A phenylalanine, surrounded by other oily side chains, sits in the helical binding site of our target, Mobilization protein. Facing it is an 80-residue minibinder with two helices joined by a loop. Every structure and binding effect here is predicted by computer, not measured.

Target sequence: MNRVRDKQFNIRLTKEELAAFEKKRTASGLGKTDFFVKMVRDTDIKVYLFDDDVKAIMHELRKIGVNLNQVAYLANTFQSDKAQTALRYYQNSFCAAMDRLSAFLDKPLTEG

Starting binder: SKEEEALAAKEEFRKRMKEFLDGYAQFIKDHKDAREDGSYDLEELLKKVDDVKQLNQNVIDAWKEFLKKKKEYLEEDAAQ

Co-folded model of the target and the binder:
């Protein structure tokens, strides 16, 4: 007779990870295999390849705010020539950031 | 639908980004003109900096809204 569950794989866990698994498994009243299969069926895991991209994009947007504060500082310390130079310099950076954001936005929603 | 909401938030983000870039370019011109024609007014300039900072904040807010709607769509798509 062939087993219905005839595939296996191995994983390694820390003591803390195993304890957390066993705590939830015991509370569920399920054996190890049934609990694992139920987690896979019931868990809503999305593949988020964009996590690093999200951080990079938010960083770029916050840099714009920092750059605008620098312009205000230069203007407020009566350095309007340096403020104008900084404004022109930052424009190139903003255009480059826009190109990166546009490329990110062209991805399908499911890819990030 | 969640997909339509995410796509709409994406387009709102594009709109806010264009508004920021256009507003920034206009500010560069206004600042240059004010310096050259002797009409430089520090209080008015700092107000314009605040206006451009608000345009940038609108971009940040629209980005966060897009990520929220994208996450809601991805959760719906995975739920089967």

That phenylalanine is the target's F94. Below, mutated residues always belong to the binder, and the residues they touch belong to the target. Each round is compared with the parent, the best design so far.

## Round 1: F20N and K32Y

Problem: In helix 1, F20 rests against I64 and F94, while the backbone of K32 hydrogen-bonds to Q84. With F20N and K32Y, does the binder become less sticky?

Solution: Yes, far less sticky in the prediction, and the parent stays. The variant cannot be placed reliably on the target. Putting a polar amide in an oily patch is a plausible cause, but K32Y may contribute.

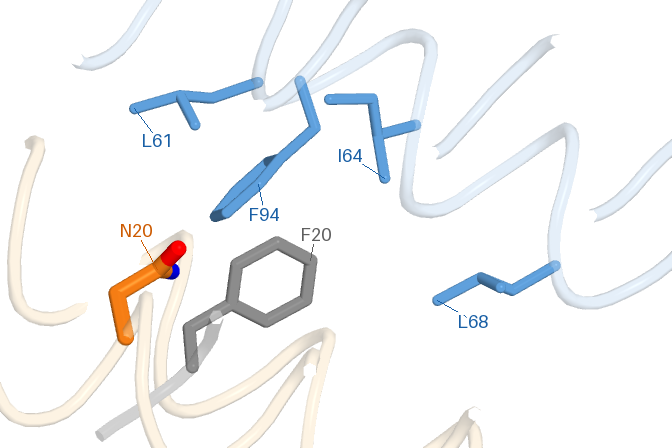
F20N near target I64 and F94, with the old side chain gray, the new one orange and target residues blue. In every panel, a dashed line is a polar contact in that particular model; the description keeps to bonds found in a majority of the models.

## Round 2: H31Q

Problem: H31, in helix 1, touches S80, A83, Q84 and L87 and hydrogen-bonds to Q84. Does H31Q improve recognition of the target?

Solution: No, predicted recognition worsens. Glutamine touches only Q84, and binder R35 loses its hydrogen bonds to S80, though it gains a salt bridge with D81. A flexible amide probably fills this space less well than a flat ring.

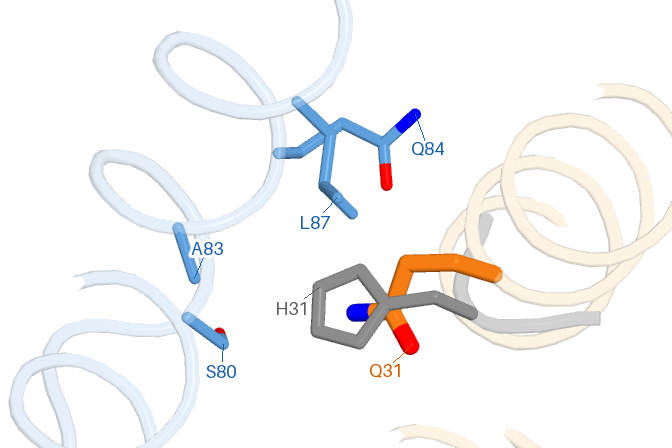
H31Q beside target S80, A83, Q84 and L87.

## Round 3: K10R and R14L

Problem: Early in helix 1, K10 and R14 both lean on L105. K10 hydrogen-bonds to its backbone, and R14 forms a salt bridge with D106. Is binding lower or higher after K10R and R14L?

Solution: Far lower, as computed, with no trustworthy pose to inspect. Leucine cannot form the salt bridge, which may matter, but the two mutations cannot be judged separately.

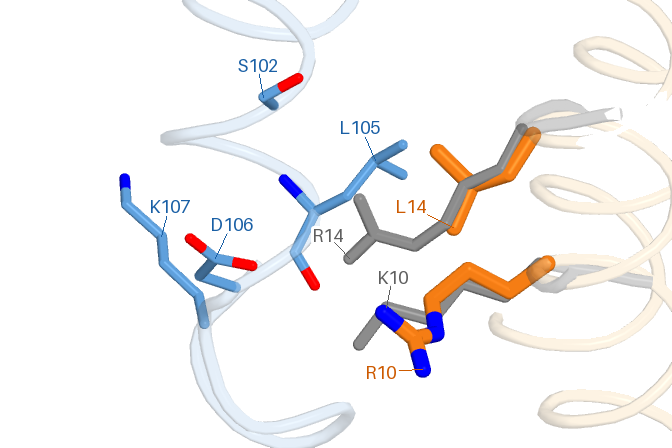
K10R and R14L laid onto the parent's pose, near target L105 and D106.

## Round 4: H31F

Problem: Return to H31, with its ring against S80, A83 and L87 and its hydrogen bond to Q84. Does H31F make the binder less sticky?

Solution: No, it is predicted to be about equally sticky, so we keep the parent. Phenylalanine holds the same neighbours without the hydrogen bond, suggesting that the ring's shape matters more than its polarity.

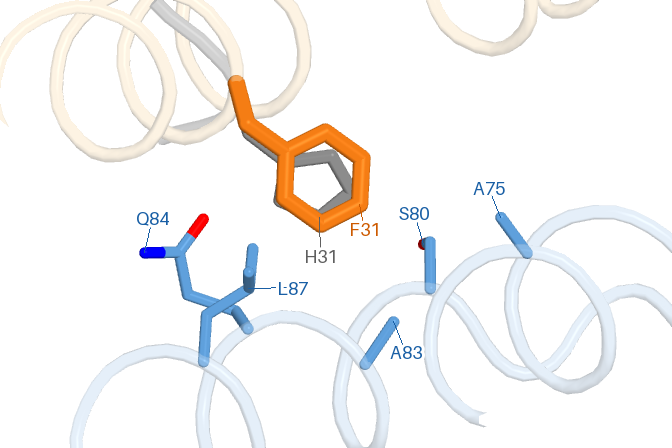
H31F among target S80, A83, Q84 and L87.

## Round 5: H31Y and A79K

Problem: H31 sits against S80, A83, Q84 and L87, whereas A79, at the end of helix 2, has no lasting partner. Do H31Y and A79K confer better recognition?

Solution: No, modelled recognition worsens. Tyrosine keeps those neighbours and hydrogen-bonds to the S80 backbone, but binder L21 loses M98 and binder Y24 loses L68. Accommodating the hydroxyl may nudge the helix, although A79K could also be responsible.

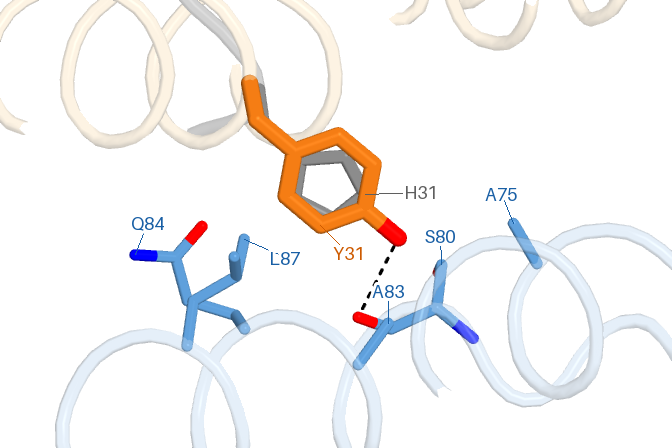
H31Y with target S80, A83, Q84 and L87.

## Round 6: L45F

Problem: L45, early in helix 2, only grazes A75. Is binding lower or higher after L45F?

Solution: Far higher, by prediction, and this variant becomes the parent. F45 reaches V71, A75 and L87, while binder L46 picks up N76. The larger ring seems to bridge a hydrophobic patch that leucine hardly reaches, at least in this parent.

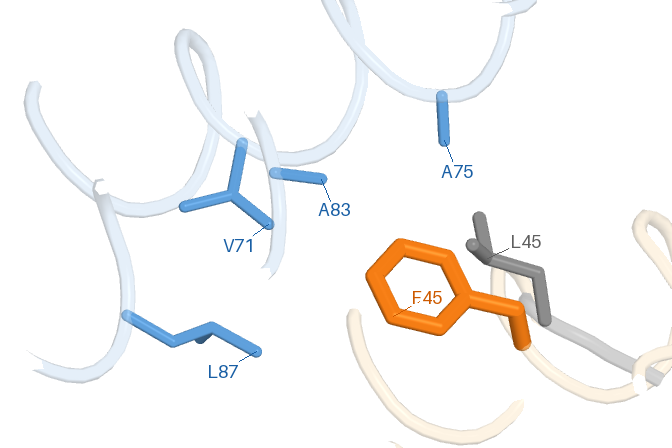
L45F facing target V71, A75 and L87.

## Round 7: A78Y

Problem: A78, near the end of helix 2, makes no consistent contact. With A78Y, does the binder become less sticky?

Solution: No, its computed stickiness is about equal, and the parent stands. Tyrosine finds I45, but this contact may be too peripheral to count.

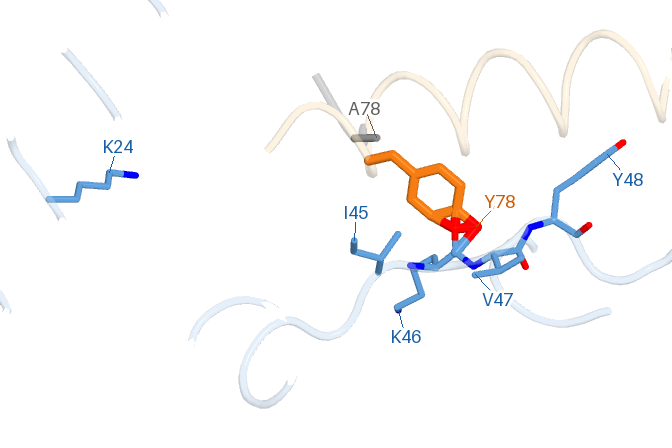
A78Y near target I45, K46 and Y48.

## Round 8: I28G and K53Y

Problem: I28, in helix 1, lies against L87 and Q91. K53, in helix 2, touches L68 and hydrogen-bonds to N69. Do I28G and K53Y improve recognition?

Solution: No, recognition is predicted to worsen. Glycine scarcely reaches L87, and tyrosine meets G65 and L68 without bonding to N69. Lost packing, the lost bond and glycine's tendency to loosen helices could each contribute.

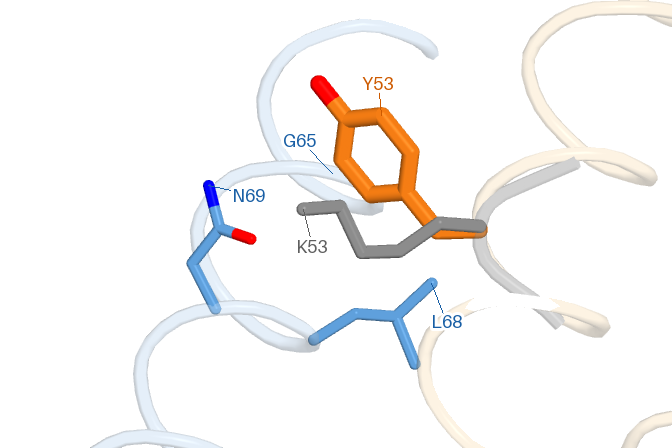
K53Y beside target G65, L68 and N69.

## Round 9: F20H and F45H

Problem: F20 touches I64, F94 and M98 in this parent, and F45 covers V71, A75 and L87. Is binding lower or higher after F20H and F45H?

Solution: Lower, in the model. H20 lets go of I64, and H45 retains only A75. Smaller, more polar rings probably suit these oily surfaces less well, though we cannot apportion the loss.

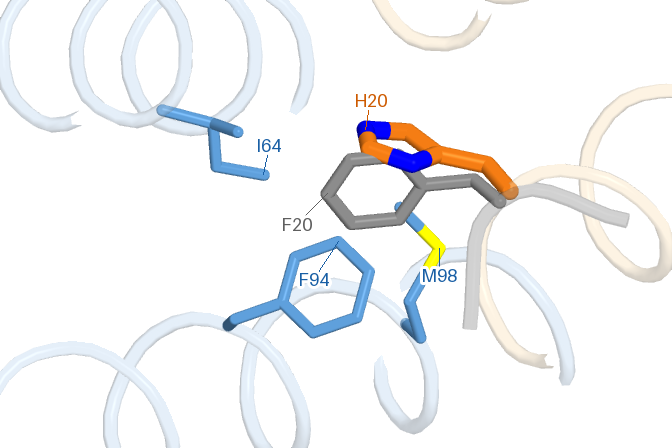
F20H against target I64, F94 and M98.

## Round 10: Y24E

Problem: Y24, in helix 1, nestles among L68, L87, Q91 and F94 and hydrogen-bonds to the L87 backbone. Does Y24E leave the binder less sticky?

Solution: Yes, it is expected to be less sticky. Glutamate keeps only F94. It likely leaves a gap while bringing a charge into largely nonpolar surroundings.

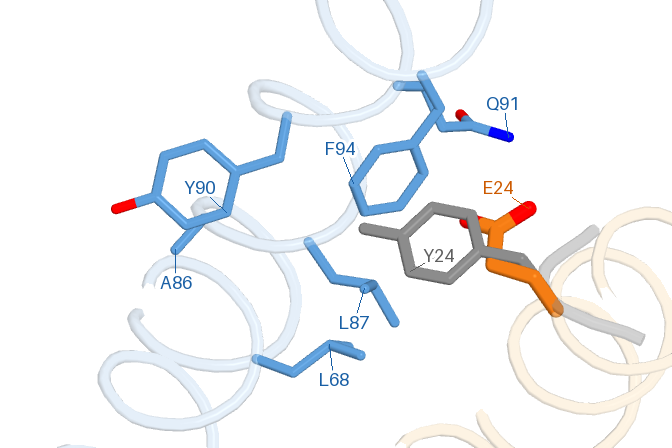
Y24E among target L68, L87, Q91 and F94.

## Round 11: K10Y and A79Y

Problem: K10 rests on L105 and, in this parent, hydrogen-bonds to the backbones of L105 and K107. A79 has no regular contact. Do K10Y and A79Y confer improved recognition?

Solution: No, predicted recognition is far worse. The binder shifts: Y10 meets L109 without those bonds, binder A6 and L7 lose L109, and Y79 remains unengaged. A bulky ring at position 10 is the likelier cause, though it is not tested alone.

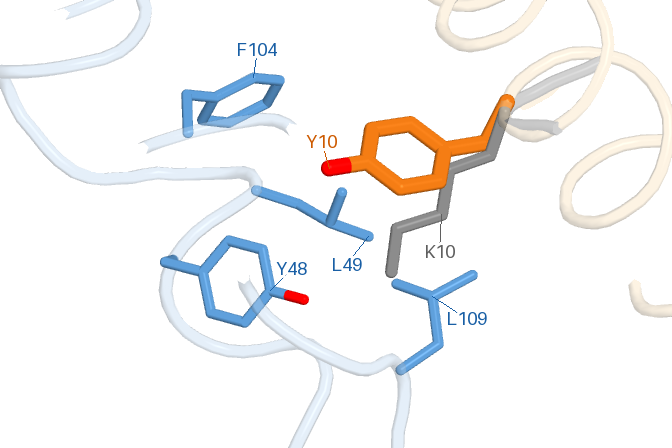
K10Y near target F104 and L109, with the parent laid onto the new pose.

## Round 12: Y24L

Problem: Consider Y24 again, bonded to the L87 backbone and touching L68, Q91 and F94. Is binding lower or higher after Y24L?

Solution: Predicted binding is lower. Leucine keeps Q91 and F94 but loses L68, L87 and the hydrogen bond. Together with Y24E, this suggests that oiliness is not enough and that the site favors tyrosine's reach, its hydroxyl, or both.

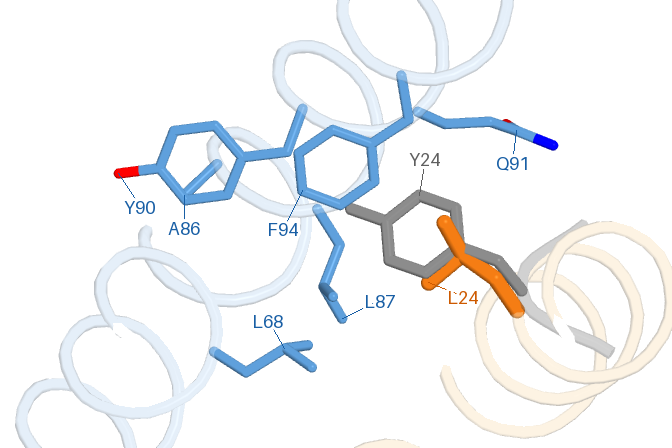
Y24L with target L68, L87, Q91 and F94.

## Round 13: F27L and W63F

Problem: F27, in helix 1, touches L87. W63, in helix 2, spreads across V54, I57, M58, L61 and F104. With F27L and W63F, does the binder become less sticky?

Solution: No, it is modelled as stickier, and both mutations enter the parent. L27 keeps L87, F63 keeps all but F104, and binder H31 regains S80 and A83. Smaller hydrophobic side chains may let the helices settle better, but neither mutation earns the credit alone.

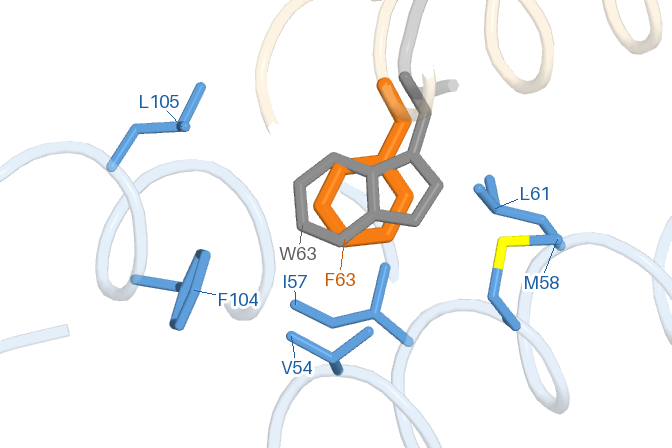
W63F facing target V54, I57, M58, L61 and F104.

## Round 14: D77L

Problem: D77, late in helix 2, forms a salt bridge with K46. Does D77L improve recognition?

Solution: No, computed recognition is essentially unaffected, and the parent stays. Leucine gives up the bridge and just brushes T110. A charge pair at the rim may be worth little because water competes for both partners.

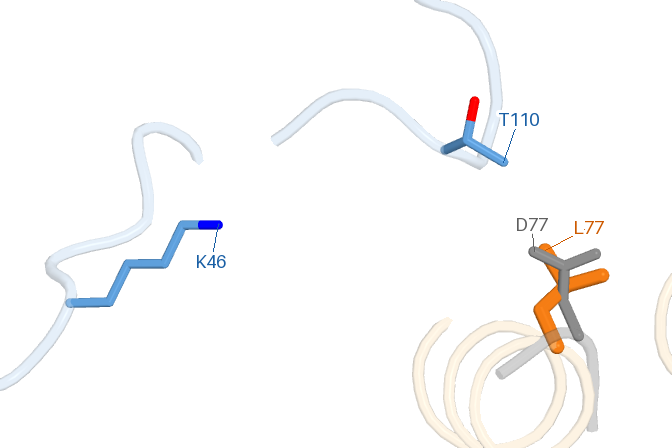
D77L near target K46 and T110.

## Round 15: F13T

Problem: F13, in helix 1, presses against L101 and L105. Is binding lower or higher after F13T?

Solution: Higher, the prediction says, and F13T is carried forward. Threonine touches only L105, while binder F63 exchanges L61 for L101 and binder V59 gains M98. Removing the ring may give helix 2 room to repack.

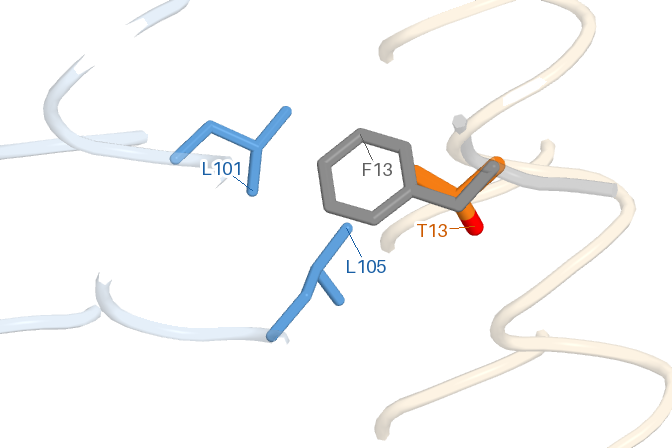
F13T beside target L101 and L105.

## Round 16: F66A and Y73W

Problem: In helix 2, F66 contacts F104, L105 and L109, and Y73 contacts L109 and T110. Do F66A and Y73W make the binder less sticky?

Solution: No, predicted stickiness is about the same, and we retain the parent. A66 has no stable contact, W73 keeps the tyrosine's partners, and binder K70 gains L109. Either F66 is dispensable or the other changes offset its loss.

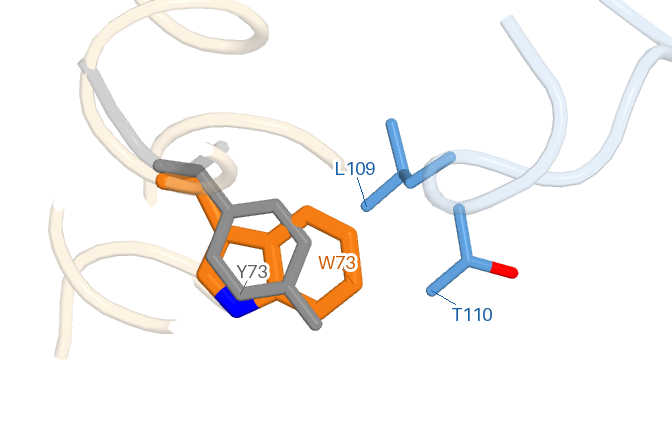
Y73W against target L109 and T110.

## Round 17: K10Q

Problem: K10 lies along L105 and hydrogen-bonds to its backbone. Does K10Q confer better recognition?

Solution: No, modelled recognition is about unchanged, so lysine stays. Glutamine preserves both interactions, suggesting that a slender hydrogen-bond donor suffices here without a positive charge.

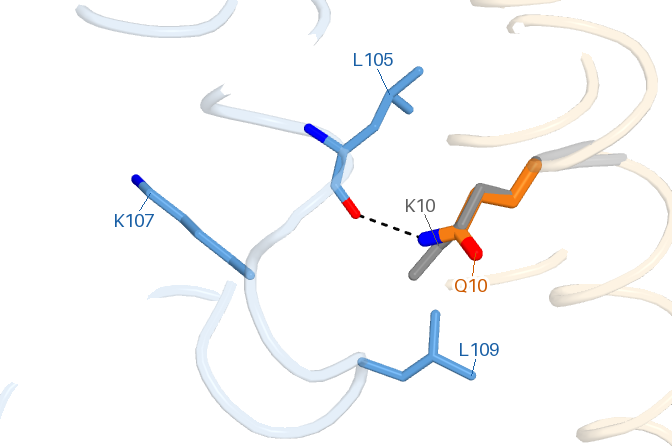
K10Q near target L105, K107 and L109.

## Round 18: R35M and F45T

Problem: R35, late in helix 1, touches S80 and D81 and hydrogen-bonds to S80. F45 spans V71, A75 and L87. Is binding lower or higher after R35M and F45T?

Solution: Neither; it is predicted to be essentially the same, and the parent stands. M35 touches S80, D81 and Q84, while T45 hardly meets A75. After round 6 we might expect a loss. Methionine may compensate, but the contacts do not settle the matter.

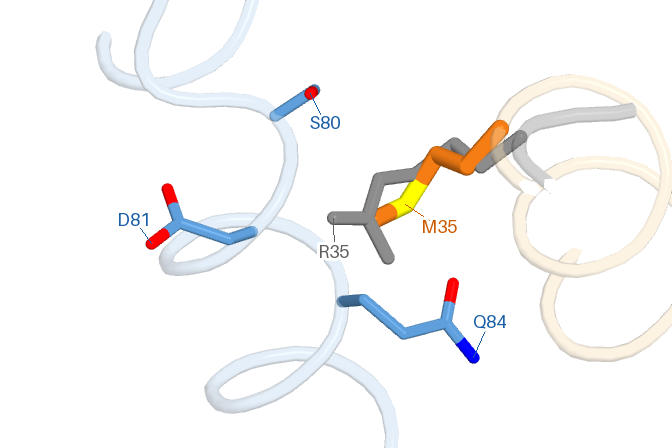
R35M beside target S80, D81 and Q84.

## Round 19: M17I and R35L

Problem: M17, in helix 1, lies against M98, L101 and S102, while R35 bonds to S80 and touches D81. With M17I and R35L, does the binder become less sticky?

Solution: No, it is computed to be about as sticky, and neither mutation is kept. I17 holds M98 and L101, L35 touches S80, and binder Y40 gains a hydrogen bond to S80. Preserved hydrophobic packing and that replacement bond may explain the tolerance.

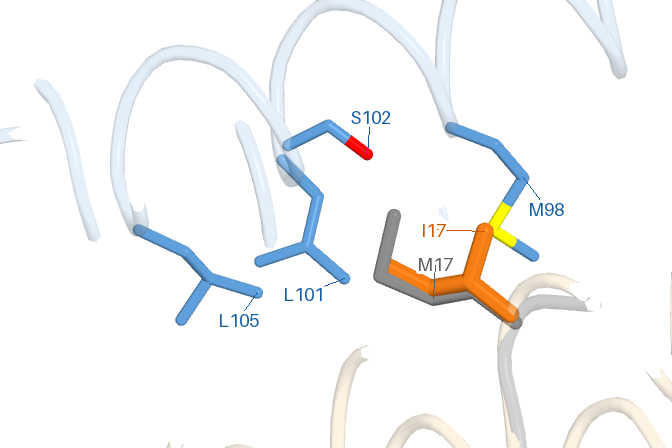
M17I facing target M98, L101 and S102.

## What the target wants

The best design is the round 15 variant, which carries F13T, F27L, L45F and W63F and is predicted to bind far better than the start.

Final binder: SKEEEALAAKEETRKRMKEFLDGYAQLIKDHKDAREDGSYDLEEFLKKVDDVKQLNQNVIDAFKEFLKKKKEYLEEDAAQ

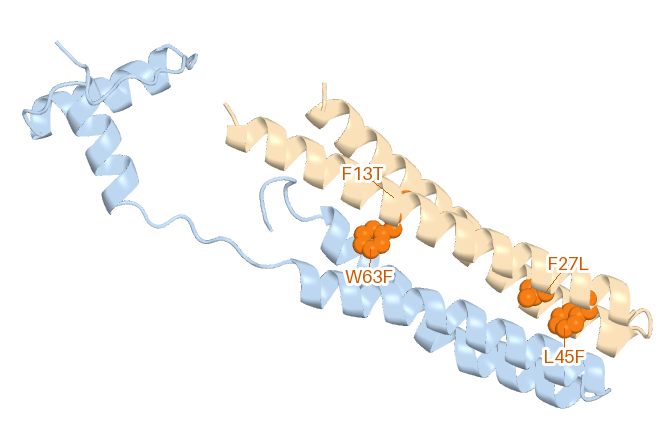
The whole final complex, with the target pale blue, the binder pale orange and side chains that differ from the start as orange spheres.

The predictions favor a hydrophobic centre, with binder F20 and Y24 against target F94 and the tyrosine also bonding to the backbone of target L87. Nearby, they favor histidine or phenylalanine at binder position 31. Phenylalanine at 45 brings the largest predicted gain, although threonine is tolerated there in a later parent alongside R35M. Toward target L105 and D106, they favor lysine or glutamine at binder position 10, and probably the salt bridge from R14.

More bulk does not always help: the models prefer threonine at binder position 13, and leucine at 27 together with phenylalanine at 63. Positions 17, 35, 77 and 78 tolerate the changes tried. The predictions argue against glutamate or leucine at 24 and glutamine at 31. On the less certain evidence of paired mutations, they also discourage polar side chains at 20, glycine at 28 and a bulky ring at 10.